# Mutating a nanobody against a mycobacterial DUF5655 protein

The target was a DUF5655 domain-containing protein from Mycobacteriaceae, possibly a single domain of it. Its site spanned several strands and neighbouring loops, mixing aromatic and acidic side chains.

Target sequence: MTVVDDWQRTCSEFRIEEIWTGVFASGFGEVGDGRSFSFHTEQHRLVVDIYRPRLAGPVPHDEDVVARGSRHLFEIDVTDERSLAAAVRDVVSGLTR

Starting nanobody: QVQLQESGGGLVQPGGSLRLSCTASESTDSIYEWGWYRQISGKERELVARIIITRGYADYSDSVKGRFTITRDNTKNTVYLQMNSLKRGDTAVYYCNAMVFYSRRLHQIWGQGTQVTVSS

In silico complex, binder last:
């Protein structure tokens, strides 16, 4: 047994767990304080939902959303993973101050 | 494990319609997003349509916008793709995809695919 499993379970840092790039970008991650988030594109906006730490069920639902934000994709290349990830981090950061 | 089963594919004339169905083997409570992808022979698999459950938001590739409609039926663990005004260029294997959330992680689950052939 290694400490890695405990570290992964208790490590509190911003992390994108899943990211799909492109015009249909979407994904999931962790805020770093027990809250998770999801993101997806809606037309020309990046939309982010922040979920409470204890979800009502096995998957996040609208009732779990504690913050929601978006930004325009004008200067964001959603086909580039680093650019998309940076935009997601910025929106999440703005929602969790 | 969640398994997906597609149905509804077949041969249709240009301008015709088909309705694809995809049923999950378990409750859709854990499904965040449904998607329909297609693989045109010799090309990479591409997204055709998706529906994000928490928002009820449906999105489409430009090539099918206005012709295809994705809908879901929570009571049957099923998602549909209504395909109208079909063109020869829509010929492909169509795959159902679900993004399933387990233990704070997102997992993709794929169906086996169903062939759609648009030919006169």
């Amino acid at each position: 047994m290694t400490v890695v499993d405990d570290w992964q379970r208790t490590c509190s840092e911003f992390r994108i767990e899943e990211i799909w790039t492109g015009v249909f970008a979407s994904g999931f991650g962790e805020v770093g304080d027990g809250r998770s988030f999801s993101f997806h594109t809606e037309q020309h906006r990046l939309v982010v939902d922040i979920y409470r730490p204890r979800l009502a069920g096995p998957v996040p639902h609208d009732e779990d959303v504690v913050a929601r934000g978006s930004r325009h994709l004008f200067e964001i290349d959603v086909t580039d993973e680093r650019s998309l990830a940076a935009a997601v981090r910025d929106v999440v950061s703005g929602l969790t101050r | 494990q969640v398994q997906l089963q597609e149905s509804g594919g077949g041969l249709v004339q240009p301008g015709g319609s088909l309705r694809l169905s995809c049923t999950a083997s378990e409750s859709t409570d854990s499904i965040y997003e449904w998607g329909w992808y297609r693989q045109i022979s010799g090309k990479e698999r591409e997204l055709v349509a998706r529906i994000i459950i928490t928002r009820g938001y449906a999105d489409y590739s430009d090539s099918v916008k206005g012709r295809f409609t994705i809908t879901r039926d929570n009571t049957k663990n099923t998602v549909y793709l209504q395909m109208n005004s079909l063109k020869r260029g829509d010929t492909a294997v169509y795959y159902c995809n679900a993004m399933v959330f387990y233990s704070r992680r997102l997992h993709q689950i794929w169906g086996q695919g169903t062939q759609v052939t648009v030919s006169s």

All structures and binding effects here were computed, and none was measured. Residues are numbered sequentially along each chain, not by an antibody scheme. Every mutation was made in the nanobody and judged against the working design, the best sequence up to that point.

## CDR2 beside the target's Phe24 loop

The first design carried Arg50→Gly. This CDR2 arginine had hydrogen-bonded to the backbone of target Phe24, Ala25 and Thr41 and to the Thr41 side chain, while resting against Phe24. The sequence containing Gly50 was predicted to bind more loosely. It found no reliable placement, probably because glycine has no side chain to supply those bonds.

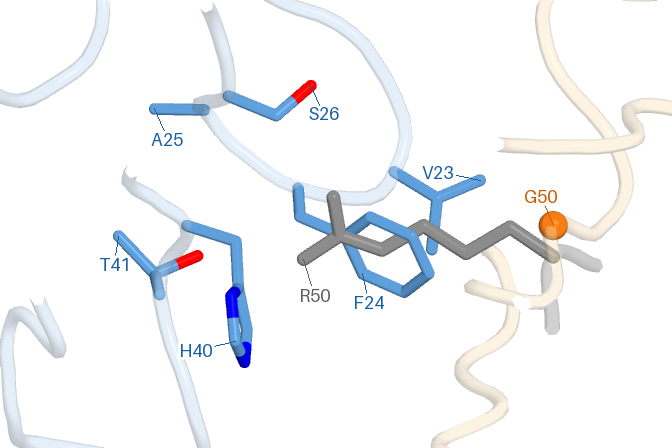
Arg50→Gly beside target Phe24, Ala25 and Thr41, with the old side chain gray, the new residue orange and the target blue. Throughout, dashed lines are the polar contacts of just the one model drawn; only those that persist from model to model count as bonds in the text.

Arg50→Tyr put an aromatic ring in place of the same hydrogen-bonding arginine. Predicted binding strength seemed far lower than for the working design, and the binding mode was uncertain. A lone hydroxyl presumably could not replace a guanidinium group, which donates hydrogen bonds in several directions.

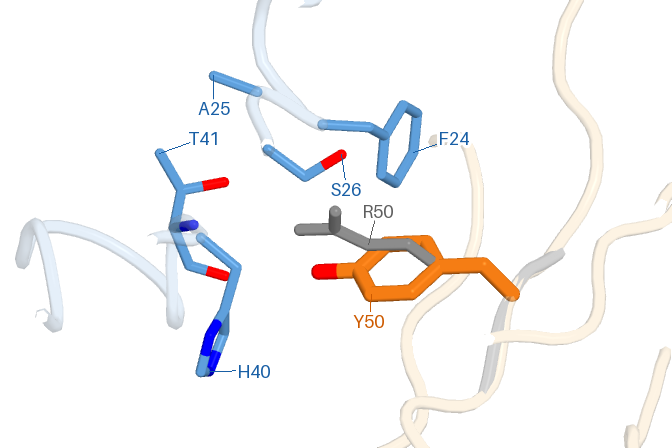
Arg50→Tyr laid onto the earlier design's pose, near target Phe24, Ala25 and Thr41.

## CDR contacts across the target's strands and loops

Next came Thr54→Ile/Leu106→Tyr. Thr54 in CDR2 had only grazed target Tyr51, Pro60, His61 and Asp62, and Leu106 in CDR3 had lain against target Glu18, Trp20 and Phe28. The variant came out as a better predicted binder and became the working design.

Ile54 packed against target Tyr51, His61 and Asp62, while Tyr106 kept only Phe28. Binder Tyr32 gained a hydrogen bond to target His40, binder Phe101 traded target Phe28 for Pro58, and binder Arg104 lost its salt bridge to target Glu30. Fuller nonpolar packing at position 54 may have helped, but neither mutation was tested alone.

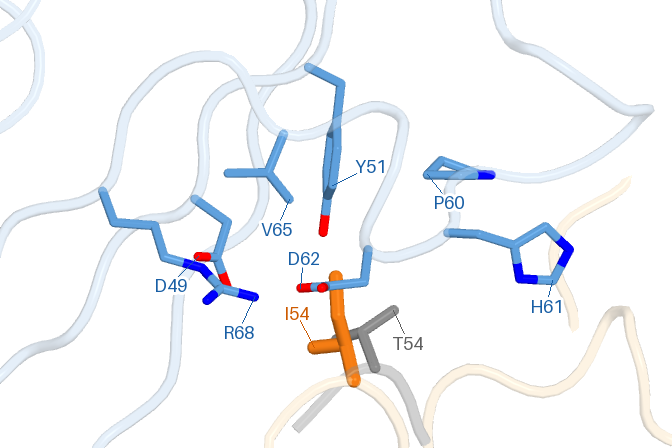
Thr54→Ile among target Tyr51, Pro60, His61 and Asp62.

In Tyr57→Phe/Arg104→Leu, the CDR2 tyrosine had rested on target Glu42 and hydrogen-bonded to the Gln43 backbone, whereas the CDR3 arginine no longer had a lasting partner. With both mutations in place, predicted binding was weaker. The complex could not be modelled with confidence. Losing the tyrosine hydroxyl was a plausible cause, though Leu104 may have contributed.

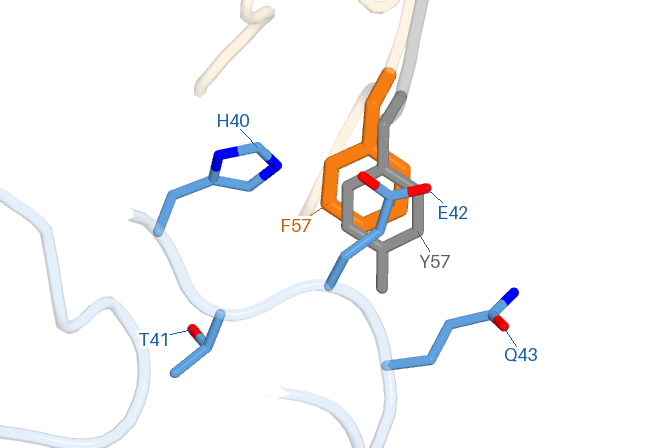
Tyr57→Phe beside target Glu42 and Gln43.

Tyr32→Asp/Ile54→Thr replaced a CDR1 tyrosine hydrogen-bonded to target Ser38 and His40, and undid the isoleucine lying against target Tyr51, His61 and Asp62. This sequence was predicted to bind much more loosely, with no dependable pose. Since the starting design had tolerated Thr54, suspicion fell on exchanging a ring for a short carboxylate near an acidic target, although that mutation was not isolated.

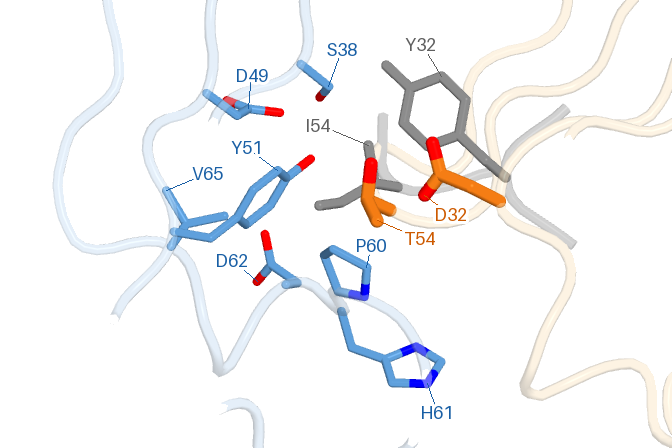
Ile54→Thr and Tyr32→Asp, with target Ser38, Tyr51, His61 and Asp62.

Tyr57→Gly/Tyr106→Trp altered the tyrosine on target Glu42 and Gln43 and the one on target Phe28. Computed binding strength seemed far below that of the working design. No clear arrangement emerged. Glycine removed both ring and hydroxyl, and tryptophan may have been too bulky, but their effects could not be separated.

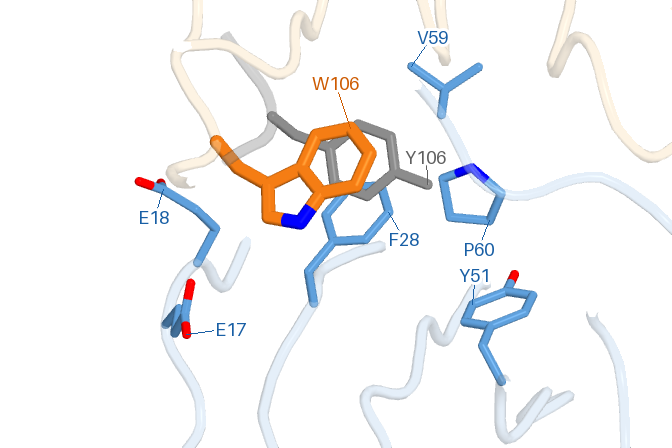
Tyr106→Trp near target Glu17, Glu18 and Phe28.

Arg50→Trp returned to the arginine that bonded to target Phe24, Ala25 and Thr41. The prediction was for far worse binding, and the nanobody had no convincing position on the target. Like the glycine and tyrosine results, this suggested that the spot needed arginine's reach and hydrogen-bond donors, for which bulk was no substitute.

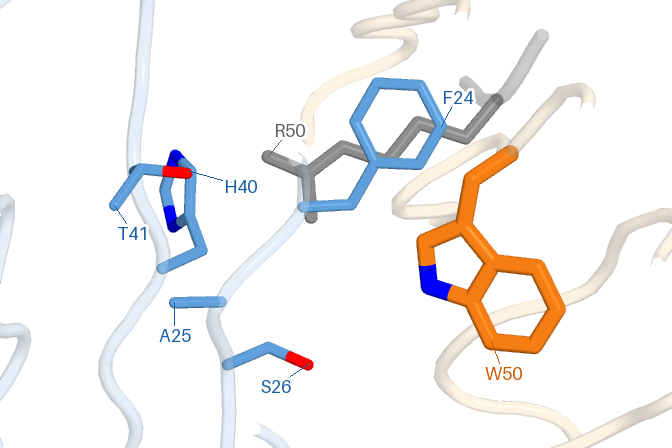
Arg50→Trp near target Phe24, Ala25 and Thr41.

Gln108→Glu added a negative charge to a CDR3 residue that lay against target Trp20. With Glu108 in place, modelled binding was weaker than for the working design. The glutamate kept that packing and even hydrogen-bonded to Trp20. However, binder Tyr32 lost its bond to target His40, and binder Arg105 its salt bridge to target Glu18. Those losses, or repulsion from the acidic surface, may have outweighed the new bond.

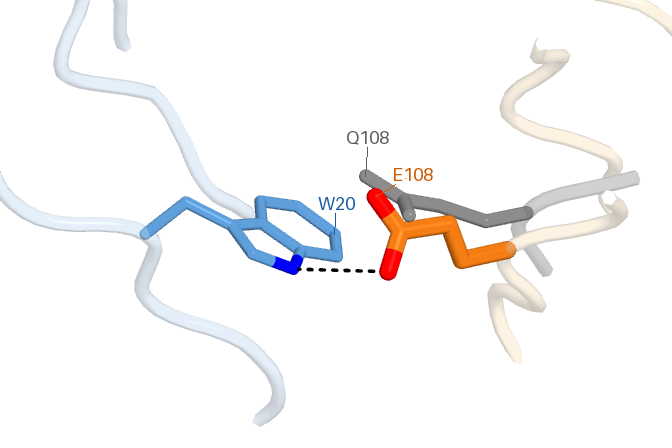
Gln108→Glu beside target Trp20.

Tyr57→Asn changed only the tyrosine touching target Glu42 and Gln43. The sequence containing Asn57 was expected to bind much more loosely, and its placement was unreliable. Asparagine can form hydrogen bonds, but was probably too short to cover Glu42 and reach the Gln43 backbone.

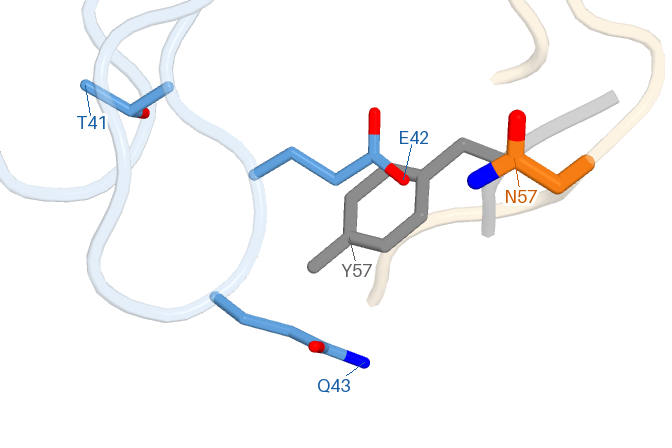
Tyr57→Asn near target Thr41, Glu42 and Gln43.

Arg50→His/Arg105→His replaced the arginine bonded to target Phe24, Ala25 and Thr41, along with the CDR3 arginine paired with target Glu18. Predicted binding strength seemed far lower, and no trustworthy complex formed. Histidine is shorter and mostly neutral, so it probably filled neither role, though each mutation's share was unknown.

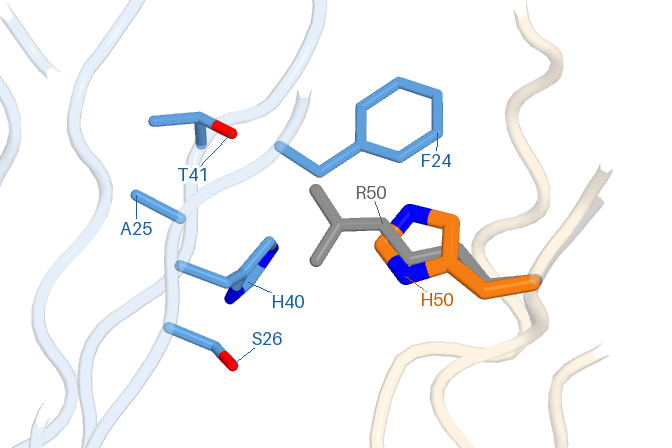
Arg50→His near target Phe24, Ala25 and Thr41.

## Around the target's Trp20 and Val59

Met99→Lys changed a CDR3 methionine that packed against target Trp20. This variant was computed to bind better and became the working design. Lys99 only brushed target Trp20 and Ser26, and binder Phe101 slipped off target Pro58, so the contacts did not explain the gain. A positive charge may simply have suited the acidic target.

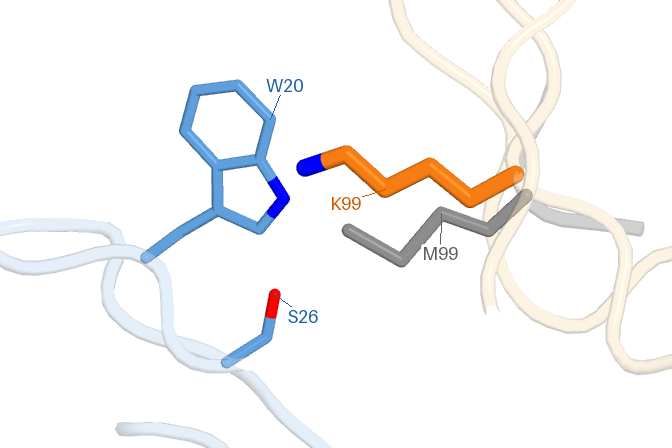
Met99→Lys beside target Trp20 and Ser26.

Ser30→Gly trimmed a CDR1 serine that made only glancing contact with target Val59. With Gly30 in place, predicted binding was stronger, and the mutation was kept. Contact with Val59 stayed marginal, while framework Ser61 came against target Phe24 and binder Gln108 left target Trp20. Glycine's backbone freedom may have let the loop settle, but the contacts offered no clear cause.

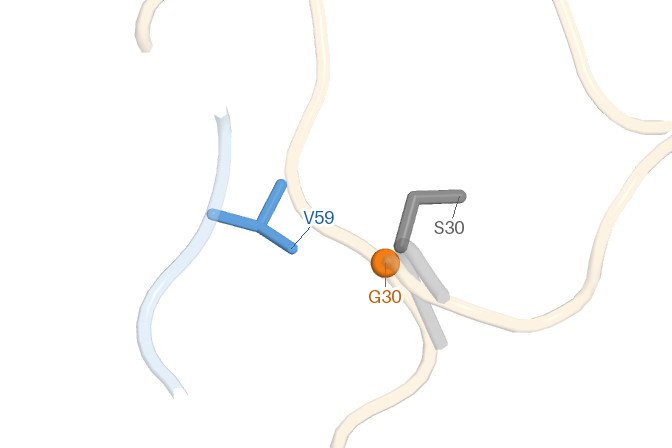
Ser30→Gly near target Val59.

In Lys99→Phe/Arg105→Tyr, the lysine had by now settled against target Trp20, and the arginine formed a salt bridge with target Glu18. The sequence containing both was predicted to bind much more loosely. Phe99 still packed on Trp20 and binder Tyr106 reached Glu18, but Tyr105 held no steady contact. Removing two positive charges, including the salt bridge, was a likely cost that could not be assigned to either mutation alone.

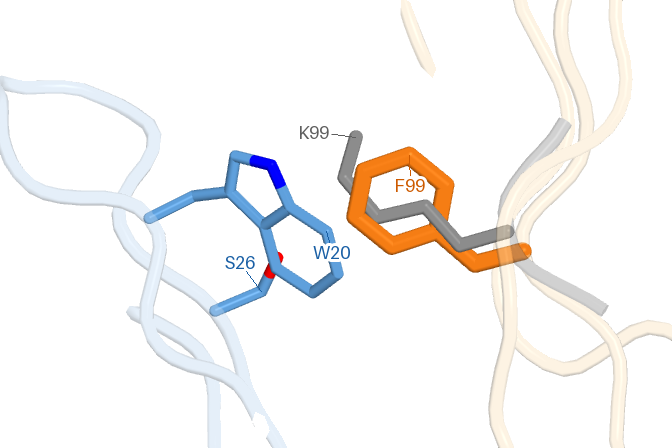
Lys99→Phe beside target Trp20 and Ser26.

## From the target's Glu42 strand to Ser26

Tyr57→Arg placed a positive charge where tyrosine had covered target Glu42 and bonded to the Gln43 backbone. Modelled binding strength seemed far lower than for the working design. Arg57 lay against both residues but made neither that hydrogen bond nor a salt bridge. Binder Gln108 regained target Trp20, and binder Ser61 lost target Phe24. Together with the earlier substitutions, this suggested a preference for tyrosine's combination of ring and hydroxyl.

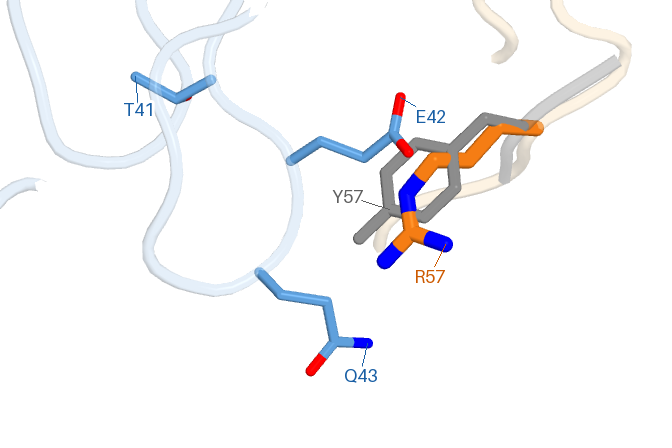
Tyr57→Arg beside target Glu42 and Gln43.

Arg55→His/Asp59→Leu changed two CDR2 residues. Arg55 had packed on target His40 and formed a salt bridge with Glu42, despite lying near the like-charged target Arg68. Asp59 had rested on target Phe24. The pair gave a far worse predicted binder with no settled pose. Losing the salt bridge may have outweighed any relief of repulsion, though Leu59 could also have been responsible.

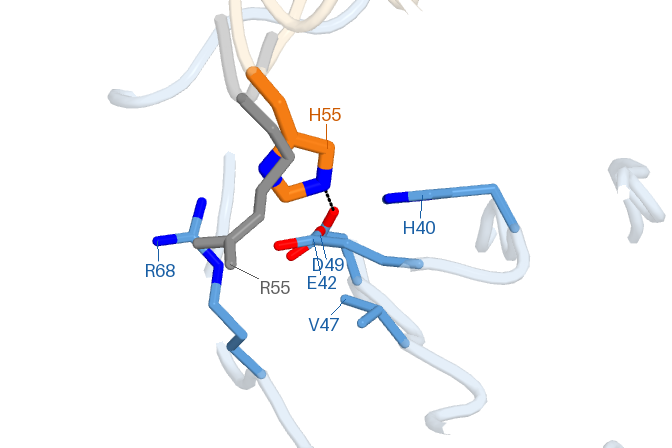
Arg55→His among target His40, Glu42 and Arg68.

Ser103→Gly removed a CDR3 side chain with no persistent target contact. With Gly103 in place, predicted binding was about the same, and the working design kept serine. Glycine made no lasting contact either, consistent with a position outside the interface.

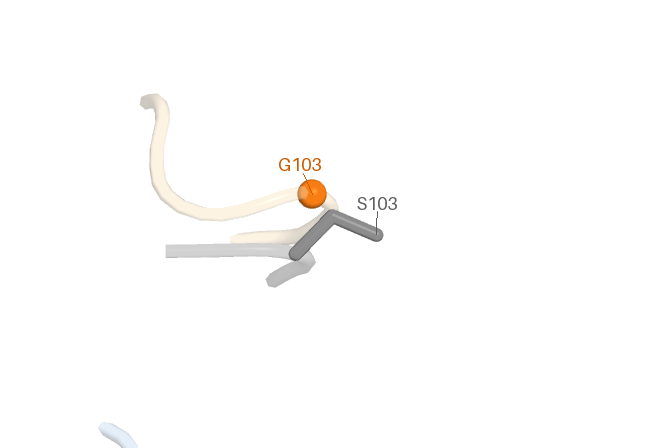
Ser103→Gly, with no target residue close enough to be drawn.

Lys99→Glu reversed the charge of the residue lying on target Trp20. The sequence containing Glu99 was predicted to bind much more loosely, and its docking was uncertain. Lysine had surpassed neutral methionine while glutamate fell well behind, which pointed to a preference for positive charge here.

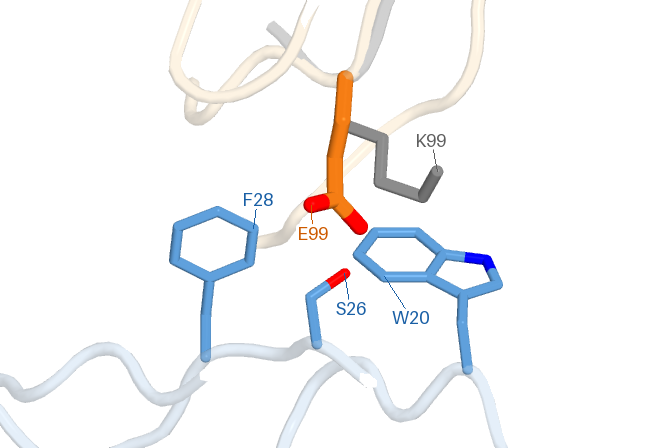
Lys99→Glu laid onto the earlier design's pose, near target Trp20, Ser26 and Phe28.

Ile52→Leu shifted the branch point of a CDR2 side chain packed against target His40. Predicted binding strength seemed higher, making this the working design. Leu52 stayed on His40, while binder Asp29, Tyr32 and Ile53 gained packing on target Pro58, Val59 and His61, respectively. Tyr32 gave up its packing on target Ser38 and its bond to His40, and binder Ile54 left target Asp62. The new shape may have seated the nanobody better against the Pro58–His61 loop.

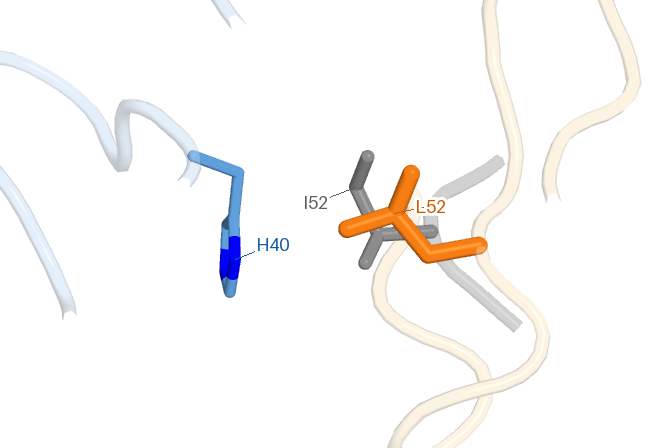
Ile52→Leu beside target His40.

Glu33→Tyr replaced a CDR1 glutamate hydrogen-bonded to target Ser26. The variant was expected to bind far worse, and no credible pose was found. The large ring probably broke that bond and crowded the interface.

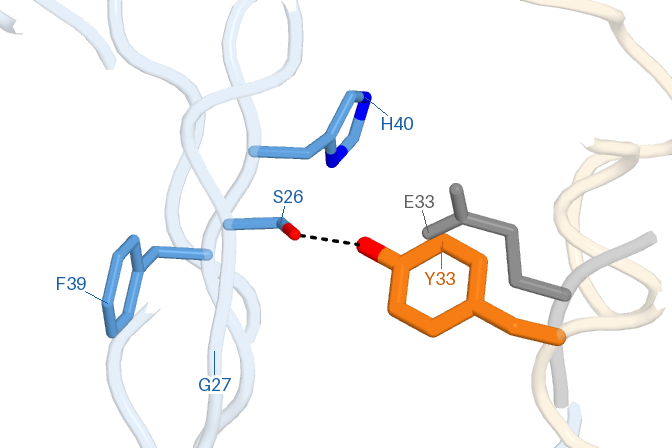
Glu33→Tyr near target Ser26, Gly27, Phe39 and His40.

## What the target wants from a binder

The best design carried Ser30→Gly/Ile52→Leu/Thr54→Ile/Met99→Lys/Leu106→Tyr. It was predicted to bind far better than the starting nanobody, through a confidently modelled interface.

Final nanobody: QVQLQESGGGLVQPGGSLRLSCTASESTDGIYEWGWYRQISGKERELVARILIIRGYADYSDSVKGRFTITRDNTKNTVYLQMNSLKRGDTAVYYCNAKVFYSRRYHQIWGQGTQVTVSS

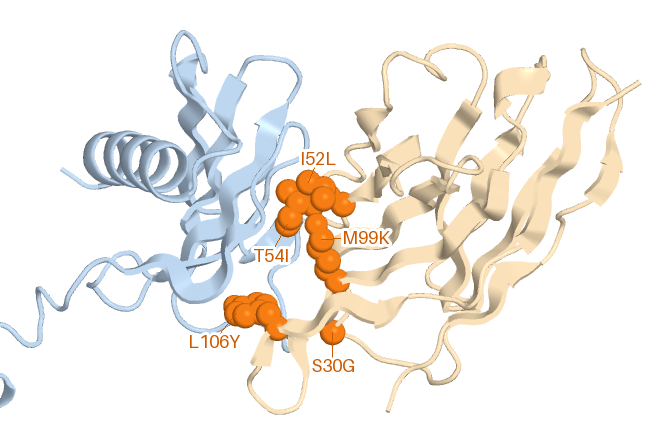
The whole final complex, with the target pale blue, the binder pale orange and the side chains that differ from the start as orange spheres.

The predictions favored a polar core of binder Arg50, bonded to target Phe24, Ala25 and Thr41, and binder Glu33, bonded to target Ser26. They also favored tyrosine at position 57, which ended up against target His40 and Glu42, although its Gln43 bond was absent from the final model. Binder Arg55 paired with target Glu42, but was only tested alongside another mutation.

Around this core, the predictions favored aliphatic Leu52 on target His40 and flexible Gly30 in CDR1. Near target Trp20, they preferred positive Lys99 and neutral Gln108. Ile54 on target Tyr51 and His61, and Tyr106 on target Glu17, Glu18 and Phe28, were supported as a pair. Binder Tyr32 and Phe101 covered target Val59, and binder Leu47 and Asp59 lay against target Phe24.

The changes to avoid, by these predictions, were replacing Arg50 or Tyr57, putting a bulky ring at position 33, and adding negative charge at 99 or 108. Positive charge suited this acidic target only in particular places, and an extra hydrogen bond did not by itself improve predicted binding.